Mutational analysis of a minibinder against 2-amino-3-ketobutyrate coenzyme A ligase

A loop tyrosine, offering both an aromatic ring and a hydroxyl group, was the most distinctive residue of the site examined on 2-amino-3-ketobutyrate coenzyme A ligase from Pseudomonadota. All structures and binding effects described here were computed rather than measured.

Target sequence: MDILETIEKSNQARIQLAANSQHFRKRMTEIGFTLTPGDHPIIPIMLGDARLAQDMAAKMFKRGVYVTGFSYPVVPMGQARIRTQMSAKMTIAELDTAIDAFEQVGHELKILG

Starting binder sequence: MSEIEKLIKELKKLAEEKGMKLVIFMGGVSPEELIEILKDIIELLKKNPPSPKEIIIIVFRPD

Predicted structure:
């Protein structure tokens, strides 16, 4: 294995992961979702209500996007969320497909203004 | 064959049987979390498949 090629691919993956994380945070915030602050690629979308998190995950899957919801007892009561994690391998187009589904479901569930 | 490899193979077979294309992103999750996620997706596809024939699965393995 070419070690220079391996190091270069690791650097490219790190840069792409940061860019994808930044893009997701920017778009989701612009749409009106509440995210935890930071630049970490694990990005919780705060919903609060356990039923809301469950309903969002189900509706996201109907639109072809699998995400996971977390509610009590995994997280404290009243702090239910969808946890997303970014990947260096995601294209912006694939990321935007997921983001667009979030926007549509957010309007369906009346959590976006 | 690891448990994760078995589940991915089962998921791909199930998607082929249902005429679906999977787009899977892996990273940022523990192996235990990945196992649970893969089992959940398999059950959902069996019980209540989504309308689109392309499914985006956002699954991350640890760095």
């Amino acid at each position: 294995m070419d070690i220079l090629e391996t190091i270069e691919k690791s650097n490219q993956a790190r840069i792409q992961l940061a860019a994808n994380s930044q893009h997701f945070r920017k778009r989701m915030t612009e749409i009106g979702f509440t995210l935890t602050p930071g630049d970490h690629p694990i990005i919780p979308i705060m919903l609060g209500d356990a039923r809301l998190a469950q309903d969002m995950a189900a509706k996201m899957f109907k639109r072809g996007v699998y995400v996971t919801g977390f509610s009590y007892p995994v997280v404290p009561m009243g702090q239910a969320r969808i946890r997303t994690q970014m990947s260096a391998k995601m294209t912006i187009a694939e990321l935007d497909t997921a983001i667009d589904a979030f926007e549509q479901v957010g309007h369906e569930l009346k959590i976006l203004g | 064959m690891s448990e994760i490899e078995k589940l991915i193979k089962e998921l791909k077979k199930l998607a082929e049987e249902k005429g679906m294309k999977l787009v899977i992103f892996m990273g940022g999750v523990s192996p235990e979390e990945l196992i649970e996620i893969l089992k959940d997706i398999i059950e959902l596809l069996k019980k209540n498949p989504p309308s689109p024939k392309e499914i985006i699965i956002i699954v991350f393995r640890p760095d």

In the starting model, this tyrosine, target Tyr66, was surrounded by Ile37, Asp40, Ile41 and Leu44 of the binder's second helix and Ile57 of its second strand. The binder loop joining these elements lay across target Phe61 to Gly64, while the strand paired with the target backbone and led toward target Thr84 and Gln85. This design was the first running best.

Variant 1. With Phe60Ala, binding to the target was expected to increase greatly relative to the running best. Binder Phe60, just past the second strand, had rested against target Thr84 and Gln85. Alanine kept both contacts and added target Arg83, while binder Arg61 gained packing against target Ile42 and a backbone hydrogen bond to target Gln85. Removing the bulky ring probably let the binder's tail settle closer. The mutation was carried forward.

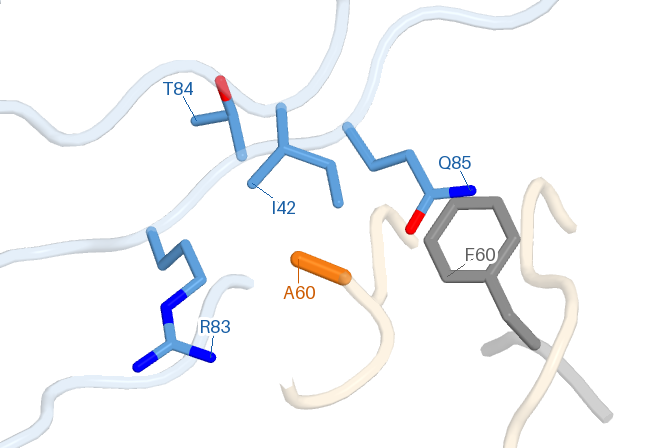
Phe60Ala with target Ile42, Arg83, Thr84 and Gln85, the old binder superposed on the new pose (old side chain gray, new side chain orange, target residues blue). Here and below, any dashes link polar atoms that lie close in one sampled model; the description keeps to bonds found in a majority of the models.

Variant 2. Leu44Ile was predicted to be a severe impairment. From the second helix, leucine had bridged target Phe61 and Tyr66, whereas isoleucine reached only Phe61. Binder Asp40 also lost its packing against target Tyr66, and binder Ser51 its backbone hydrogen bond with target Lys62. Branching nearer the backbone apparently gave the wrong shape for spanning both rings. Leu44 was retained.

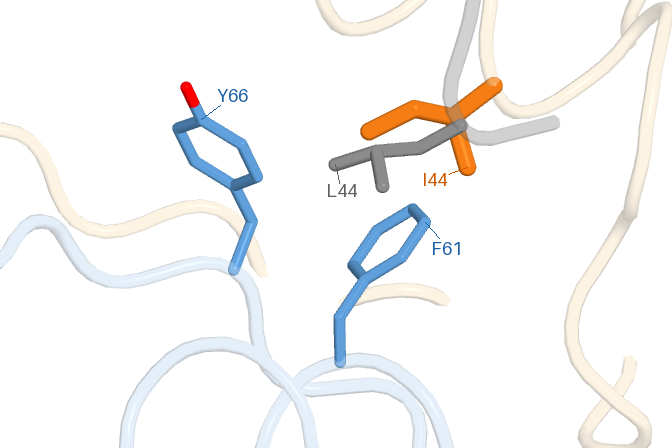
Leu44Ile with target Phe61 and Tyr66.

Variant 3. The computed binding call for Ile56Tyr was a large loss. At this second-strand position, tyrosine preserved the backbone hydrogen bonds with target Gly64 and Tyr66 and the packing against target Glu94 and Thr97. Binder Arg61 even gained a backbone hydrogen bond to target Arg83. The contacts did not explain the loss, and Ile56 was kept.

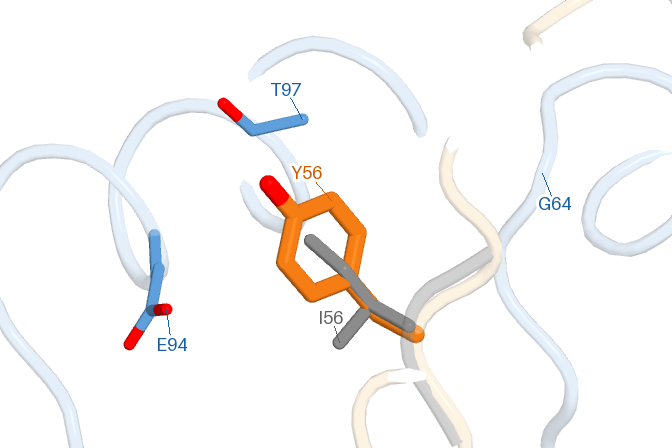
Ile56Tyr with target Gly64, Glu94 and Thr97.

Variant 4. Relative to the running best, Asp40Leu was predicted to strongly disfavor complex formation. Binder Asp40, in the second helix, had both touched target Tyr66 and hydrogen-bonded to it. A leucine side chain cannot form that bond, a plausible cause, although the variant could not be placed reliably enough to assess its contacts. It was discarded.

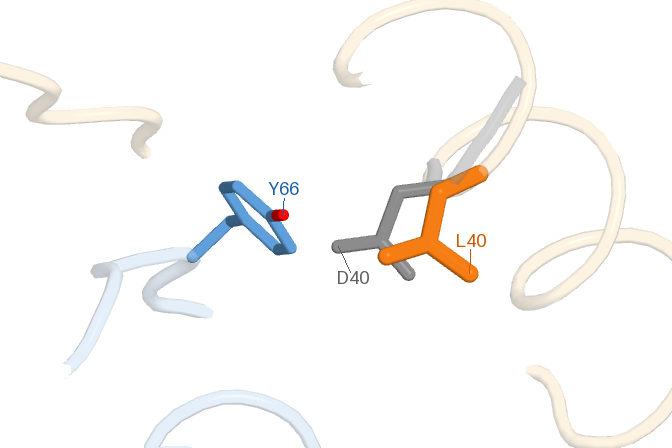
Asp40Leu with target Tyr66.

Variant 5. Once Pro50Val was introduced, binding was expected to decrease sharply. In the loop after the second helix, proline had nestled against target Phe61 and Lys62, but valine found no stable contact. Losses included the backbone bond of binder Ser51 with target Lys62 and the packing of binder Pro52 against target Arg63. Binder Glu54 also approached the like-charged target Glu94. The proline ring may have both supplied packing and shaped the loop, and it was retained.

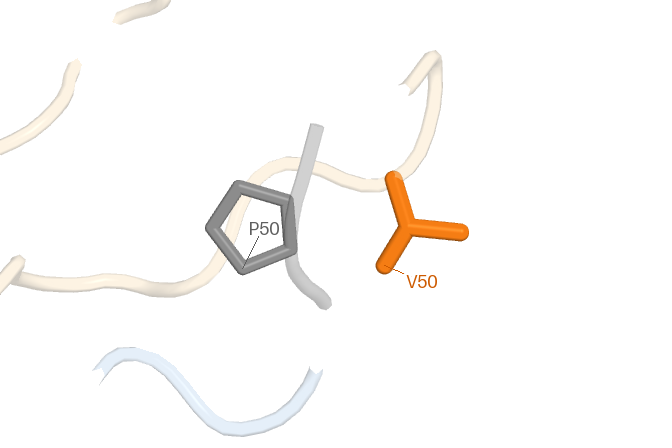
Pro50Val, with the old binder superposed on the new pose and no target residue near enough to draw.

Variant 6. Gly27Glu with Asp63Gln was modelled as a probable improvement. Binder loop position 27, which had grazed target Gln85, now also grazed Ser87. At the binder's C terminus, aspartate had brushed target Ile42 and Arg83, and glutamine brushed only Arg83. Such marginal contacts did not account for the gain, and neither mutation could be credited alone. Both entered the running best.

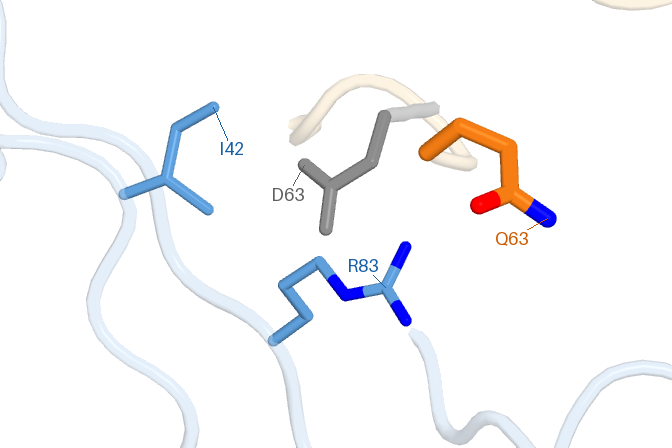
Asp63Gln with target Ile42 and Arg83.

Variant 7. For Pro49Lys, the predicted call was a large loss of binding. The backbone of this binder loop proline had hydrogen-bonded to target Lys62, whereas lysine made no persistent contact. Added flexibility, or a positive charge near the target lysine, may have been responsible. Pro49 stayed.

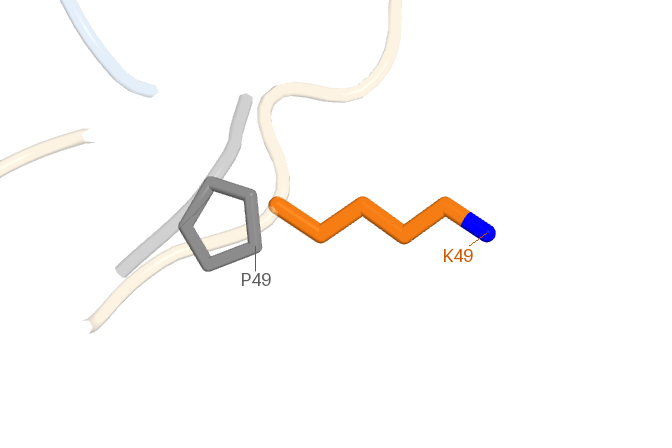
Pro49Lys, with no target residue near enough to draw.

Variant 8. Ile41Leu with Pro50Tyr seemed, in the model, to strongly disfavor complex formation. Helical position 41 still met target Tyr66, but binder Tyr50 lost target Phe61 and only skimmed Lys62. The backbone bonds from binder Pro49 and Ser51 to target Lys62 disappeared. This pointed to the loop, although the mutations were not separated. Neither was kept.

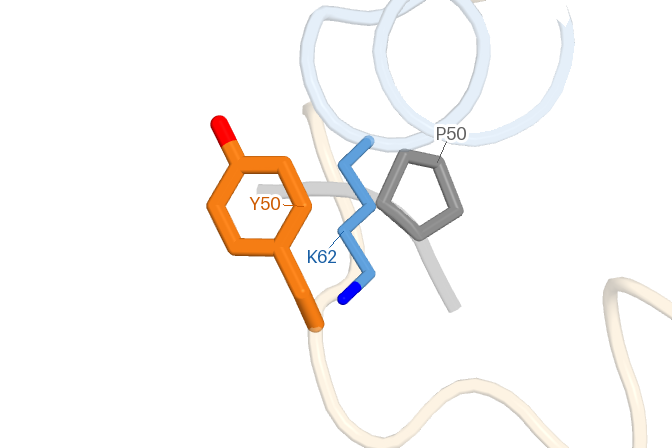
Pro50Tyr with target Lys62, the old binder superposed on the new pose.

Variant 9. When Pro50Val was tried on the updated running best, binding was again expected to fall steeply. Valine gave up the proline's contacts with target Phe61 and Lys62, and binder Pro49 and Ser51 lost their backbone bonds to that lysine. The mutation was rejected.

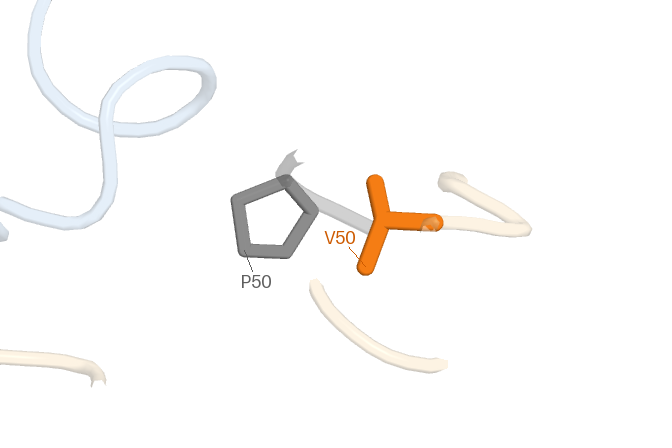
Pro50Val, with the old binder overlaid on the new pose and no target residue within drawing range.

Variant 10. Val23Lys with Pro62Ala was a predicted improvement. On the binder's first strand, valine had scarcely reached target Glu94, whereas the longer, positively charged lysine lay against it and formed a salt bridge. In the binder's tail, Pro62 had only grazed target Arg83. Alanine made a backbone hydrogen bond to that residue and contacted target Phe70, perhaps because the backbone was freed from the proline ring. Binder Glu27 gained a backbone bond to target Gln85, while binder Val59 lost its packing against target Tyr66. Either mutation could have contributed, and both were carried forward.

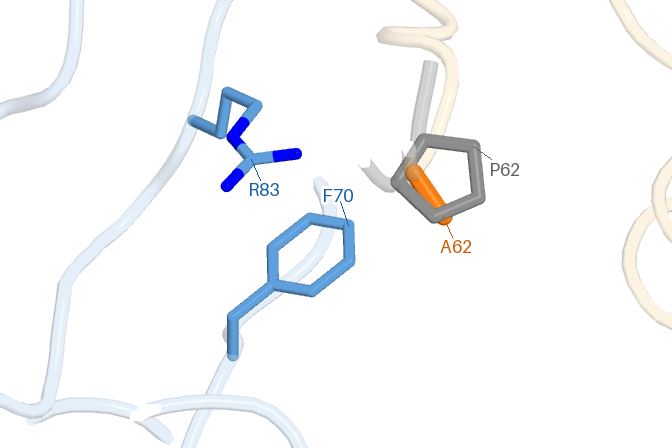
Pro62Ala with target Phe70 and Arg83.

Variant 11. The computed binding call for Asn48Tyr with Pro52Ala was a loss. In the binder loop, Asn48 had hydrogen-bonded to target Lys62, while tyrosine merely brushed target Phe61. Binder Ala52 kept only a trace of the proline's packing against target Arg63 and Gly64, and the loop's backbone bonds to target Lys62 were lost. Either mutation could have loosened the loop, and neither was adopted.

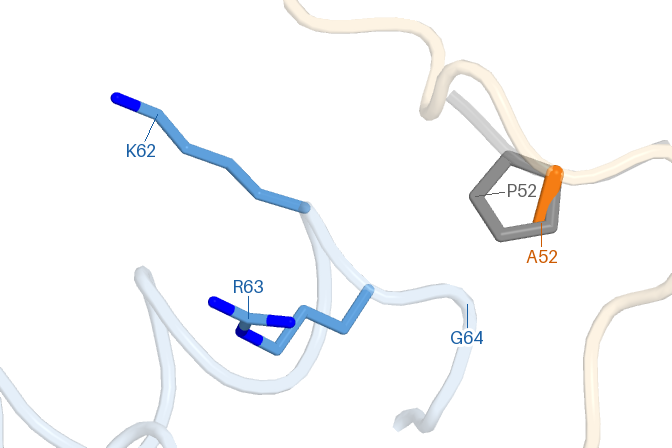
Pro52Ala with target Lys62, Arg63 and Gly64.

Variant 12. Relative to the current running best, Pro50Val was predicted to disfavor complex formation heavily. Valine again failed to hold target Phe61 and Lys62, and binder Pro49, Ser51 and Pro52 all lost contacts. Gains elsewhere had apparently not made this proline dispensable, and it was kept.

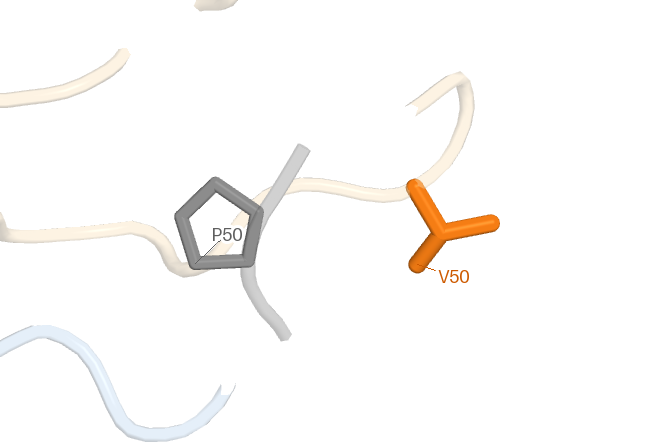
Pro50Val, with no target residue close enough to show.

Variant 13. With Val59Pro, binding was expected to decrease. At the end of the second strand, valine had lightly touched target Gln85. Proline added faint contacts with target Tyr66 and Thr68, but neighboring binder Ile58 lost its packing against target Thr84. Proline's restricted backbone may have distorted the strand. Val59 was retained.

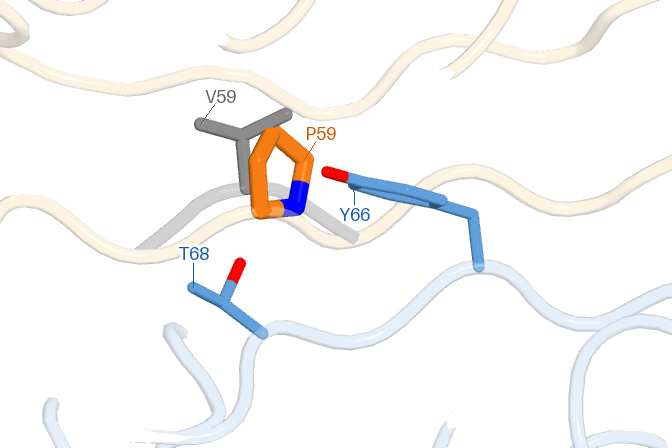
Val59Pro with target Tyr66 and Thr68.

Variant 14. Glu54Ile with Arg61Pro was modelled as a probable impairment. Binder strand position 54 remained in marginal contact with target Gly64. In the tail, proline kept the backbone bond to target Arg83 but lost arginine's packing against target Ile42 and its backbone bond to target Gln85. Binder Lys23 and Ile55 also lost packing. Arg61Pro was the likelier cause, though it was not isolated, and both mutations were dropped.

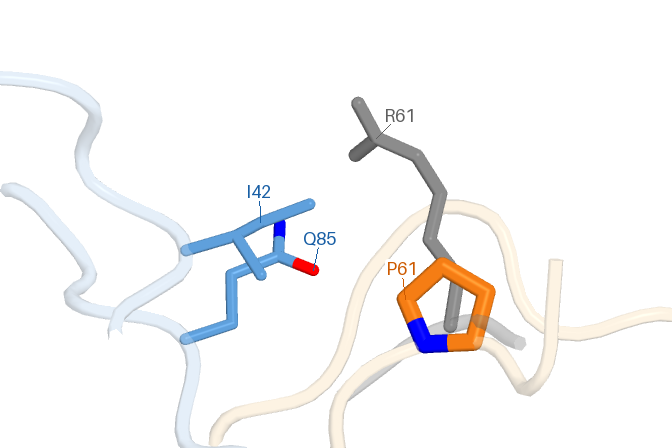
Arg61Pro with target Ile42 and Gln85.

Variant 15. For Pro52Ala alone, the predicted binding call was a loss. Alanine only skimmed target Arg63 and Gly64, where proline had packed. Binder Ser51 lost its backbone bond with target Lys62, and binder Ile55 shifted from target Gly64 to Phe61. This mutation thus appeared sufficient to unsettle the loop without Asn48Tyr. Pro52 stayed.

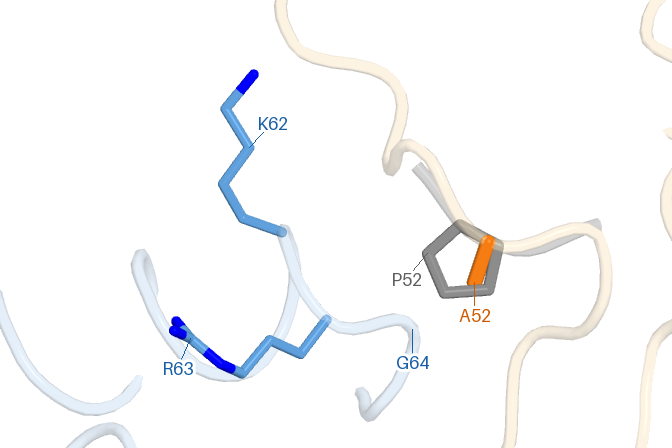
Pro52Ala beside target Lys62, Arg63 and Gly64.

Variant 16. Leu45Phe with Ala60Leu seemed, by computation, to strongly disfavor complex formation. Helical position 45 still met target Phe61. Binder Ala60 had fitted against target Arg83, Thr84 and Gln85, but leucine only grazed Gln85. Nearby, binder Ile58 lost target Thr84, and binder Arg61 its backbone bond to target Arg83. Together with variant 1, this suggested little room at position 60, although Leu45Phe may have contributed. Neither was kept.

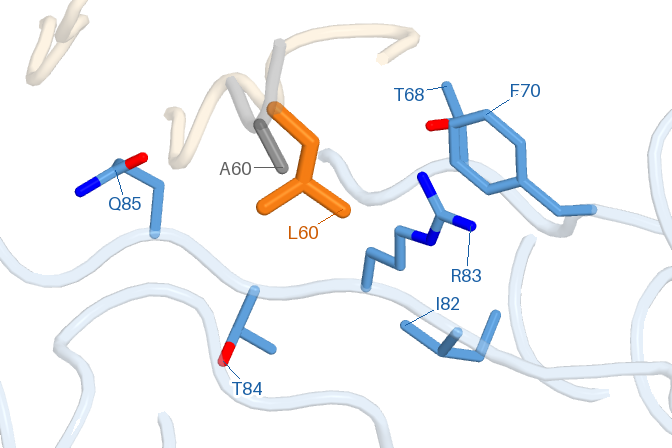
Ala60Leu with target Thr68, Phe70, Ile82, Arg83, Thr84 and Gln85.

Variant 17. Once Pro50Val and Val59Pro were combined, binding was expected to decrease greatly. Binder Val50 lost the proline's hold on target Phe61 and Lys62, and the loop's backbone bonds to that lysine vanished. Binder Pro59 made only glancing contact with target Arg83, Thr84 and Gln85. Each mutation had been unfavorable alone, and the pair was rejected.

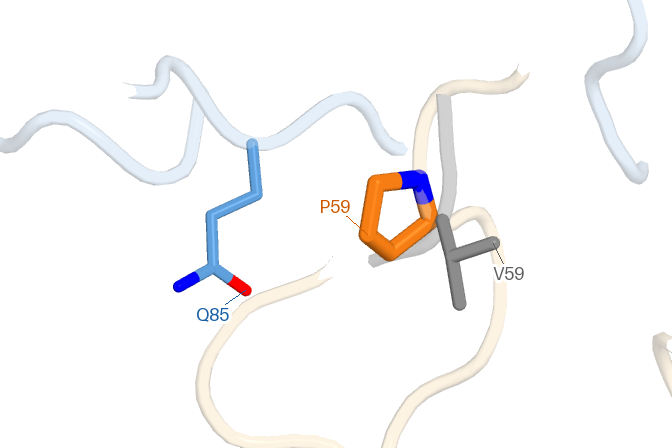
Val59Pro with target Gln85.

Variant 18. Asn48Tyr with Pro50Val was predicted to be a severe impairment. Binder Tyr48 traded asparagine's hydrogen bond for packing against target Phe61 and Lys62, the residues vacated by binder position 50. The loop's backbone bonds to target Lys62 were nevertheless lost, suggesting that substitute packing could not replace the loop shape set by proline. The running best was unchanged.

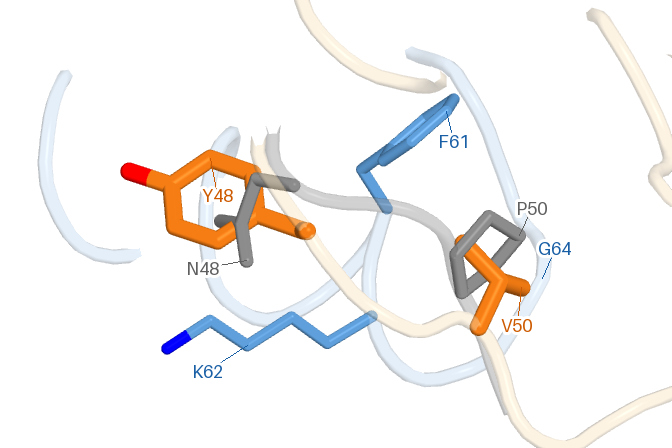
Asn48Tyr and Pro50Val with target Phe61, Lys62 and Gly64.

Variant 19. The computed binding call for Asn48Tyr with Val59Pro was a loss. Binder Pro59 now leaned on target Tyr66, and binder Ala60 gained a backbone bond to target Thr68. However, binder positions 48 and 49 lost their hydrogen bonds to target Lys62, and binder Lys23 and Ile58 their packing against target Glu94 and Thr84, respectively. These losses apparently outweighed the gains, and neither mutation was adopted.

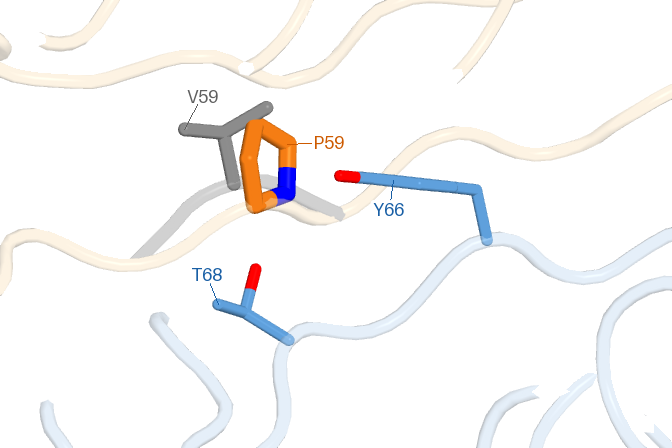
Val59Pro beside target Tyr66 and Thr68.

The overall best design was variant 10, carrying Val23Lys, Gly27Glu, Phe60Ala, Pro62Ala and Asp63Gln. It was predicted to bind far better than the starting design, with a confidently modelled interface.

Final binder sequence: MSEIEKLIKELKKLAEEKGMKLKIFMEGVSPEELIEILKDIIELLKKNPPSPKEIIIIVARAQ

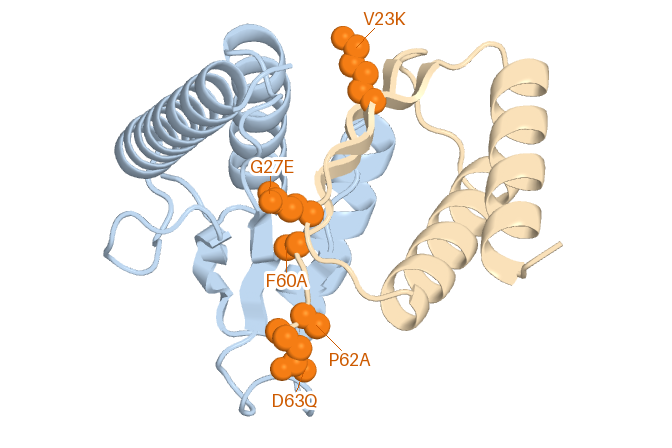
The whole final complex, with the target pale blue, the binder pale orange and side chains that differ from the start as orange spheres.

Overall, the predictions favored a binder that covered target Tyr66 and Phe61 with aliphatic side chains (Ile37, Ile41, Leu44, Leu45 and Ile57), with Leu44 spanning both rings and Asp40 hydrogen-bonding to the tyrosine. Binder Ile56 and Ile58 supplied backbone pairing and hydrophobic packing, and a loop stiffened by Pro49, Pro50 and Pro52 presented hydrogen-bonding groups to target Lys62. Near target Arg83 to Gln85, the models favored a small residue at binder position 60. Less certainly, because the evidence came from paired mutations, they favored Arg61 and Ala62 in the binder's tail and a positive charge at position 23 facing target Glu94. They argued against replacing the prolines at binder positions 49, 50 and 52, introducing proline at 59 or probably 61, placing bulky residues at 56 or 60, and substituting isoleucine at 44 or leucine at 40.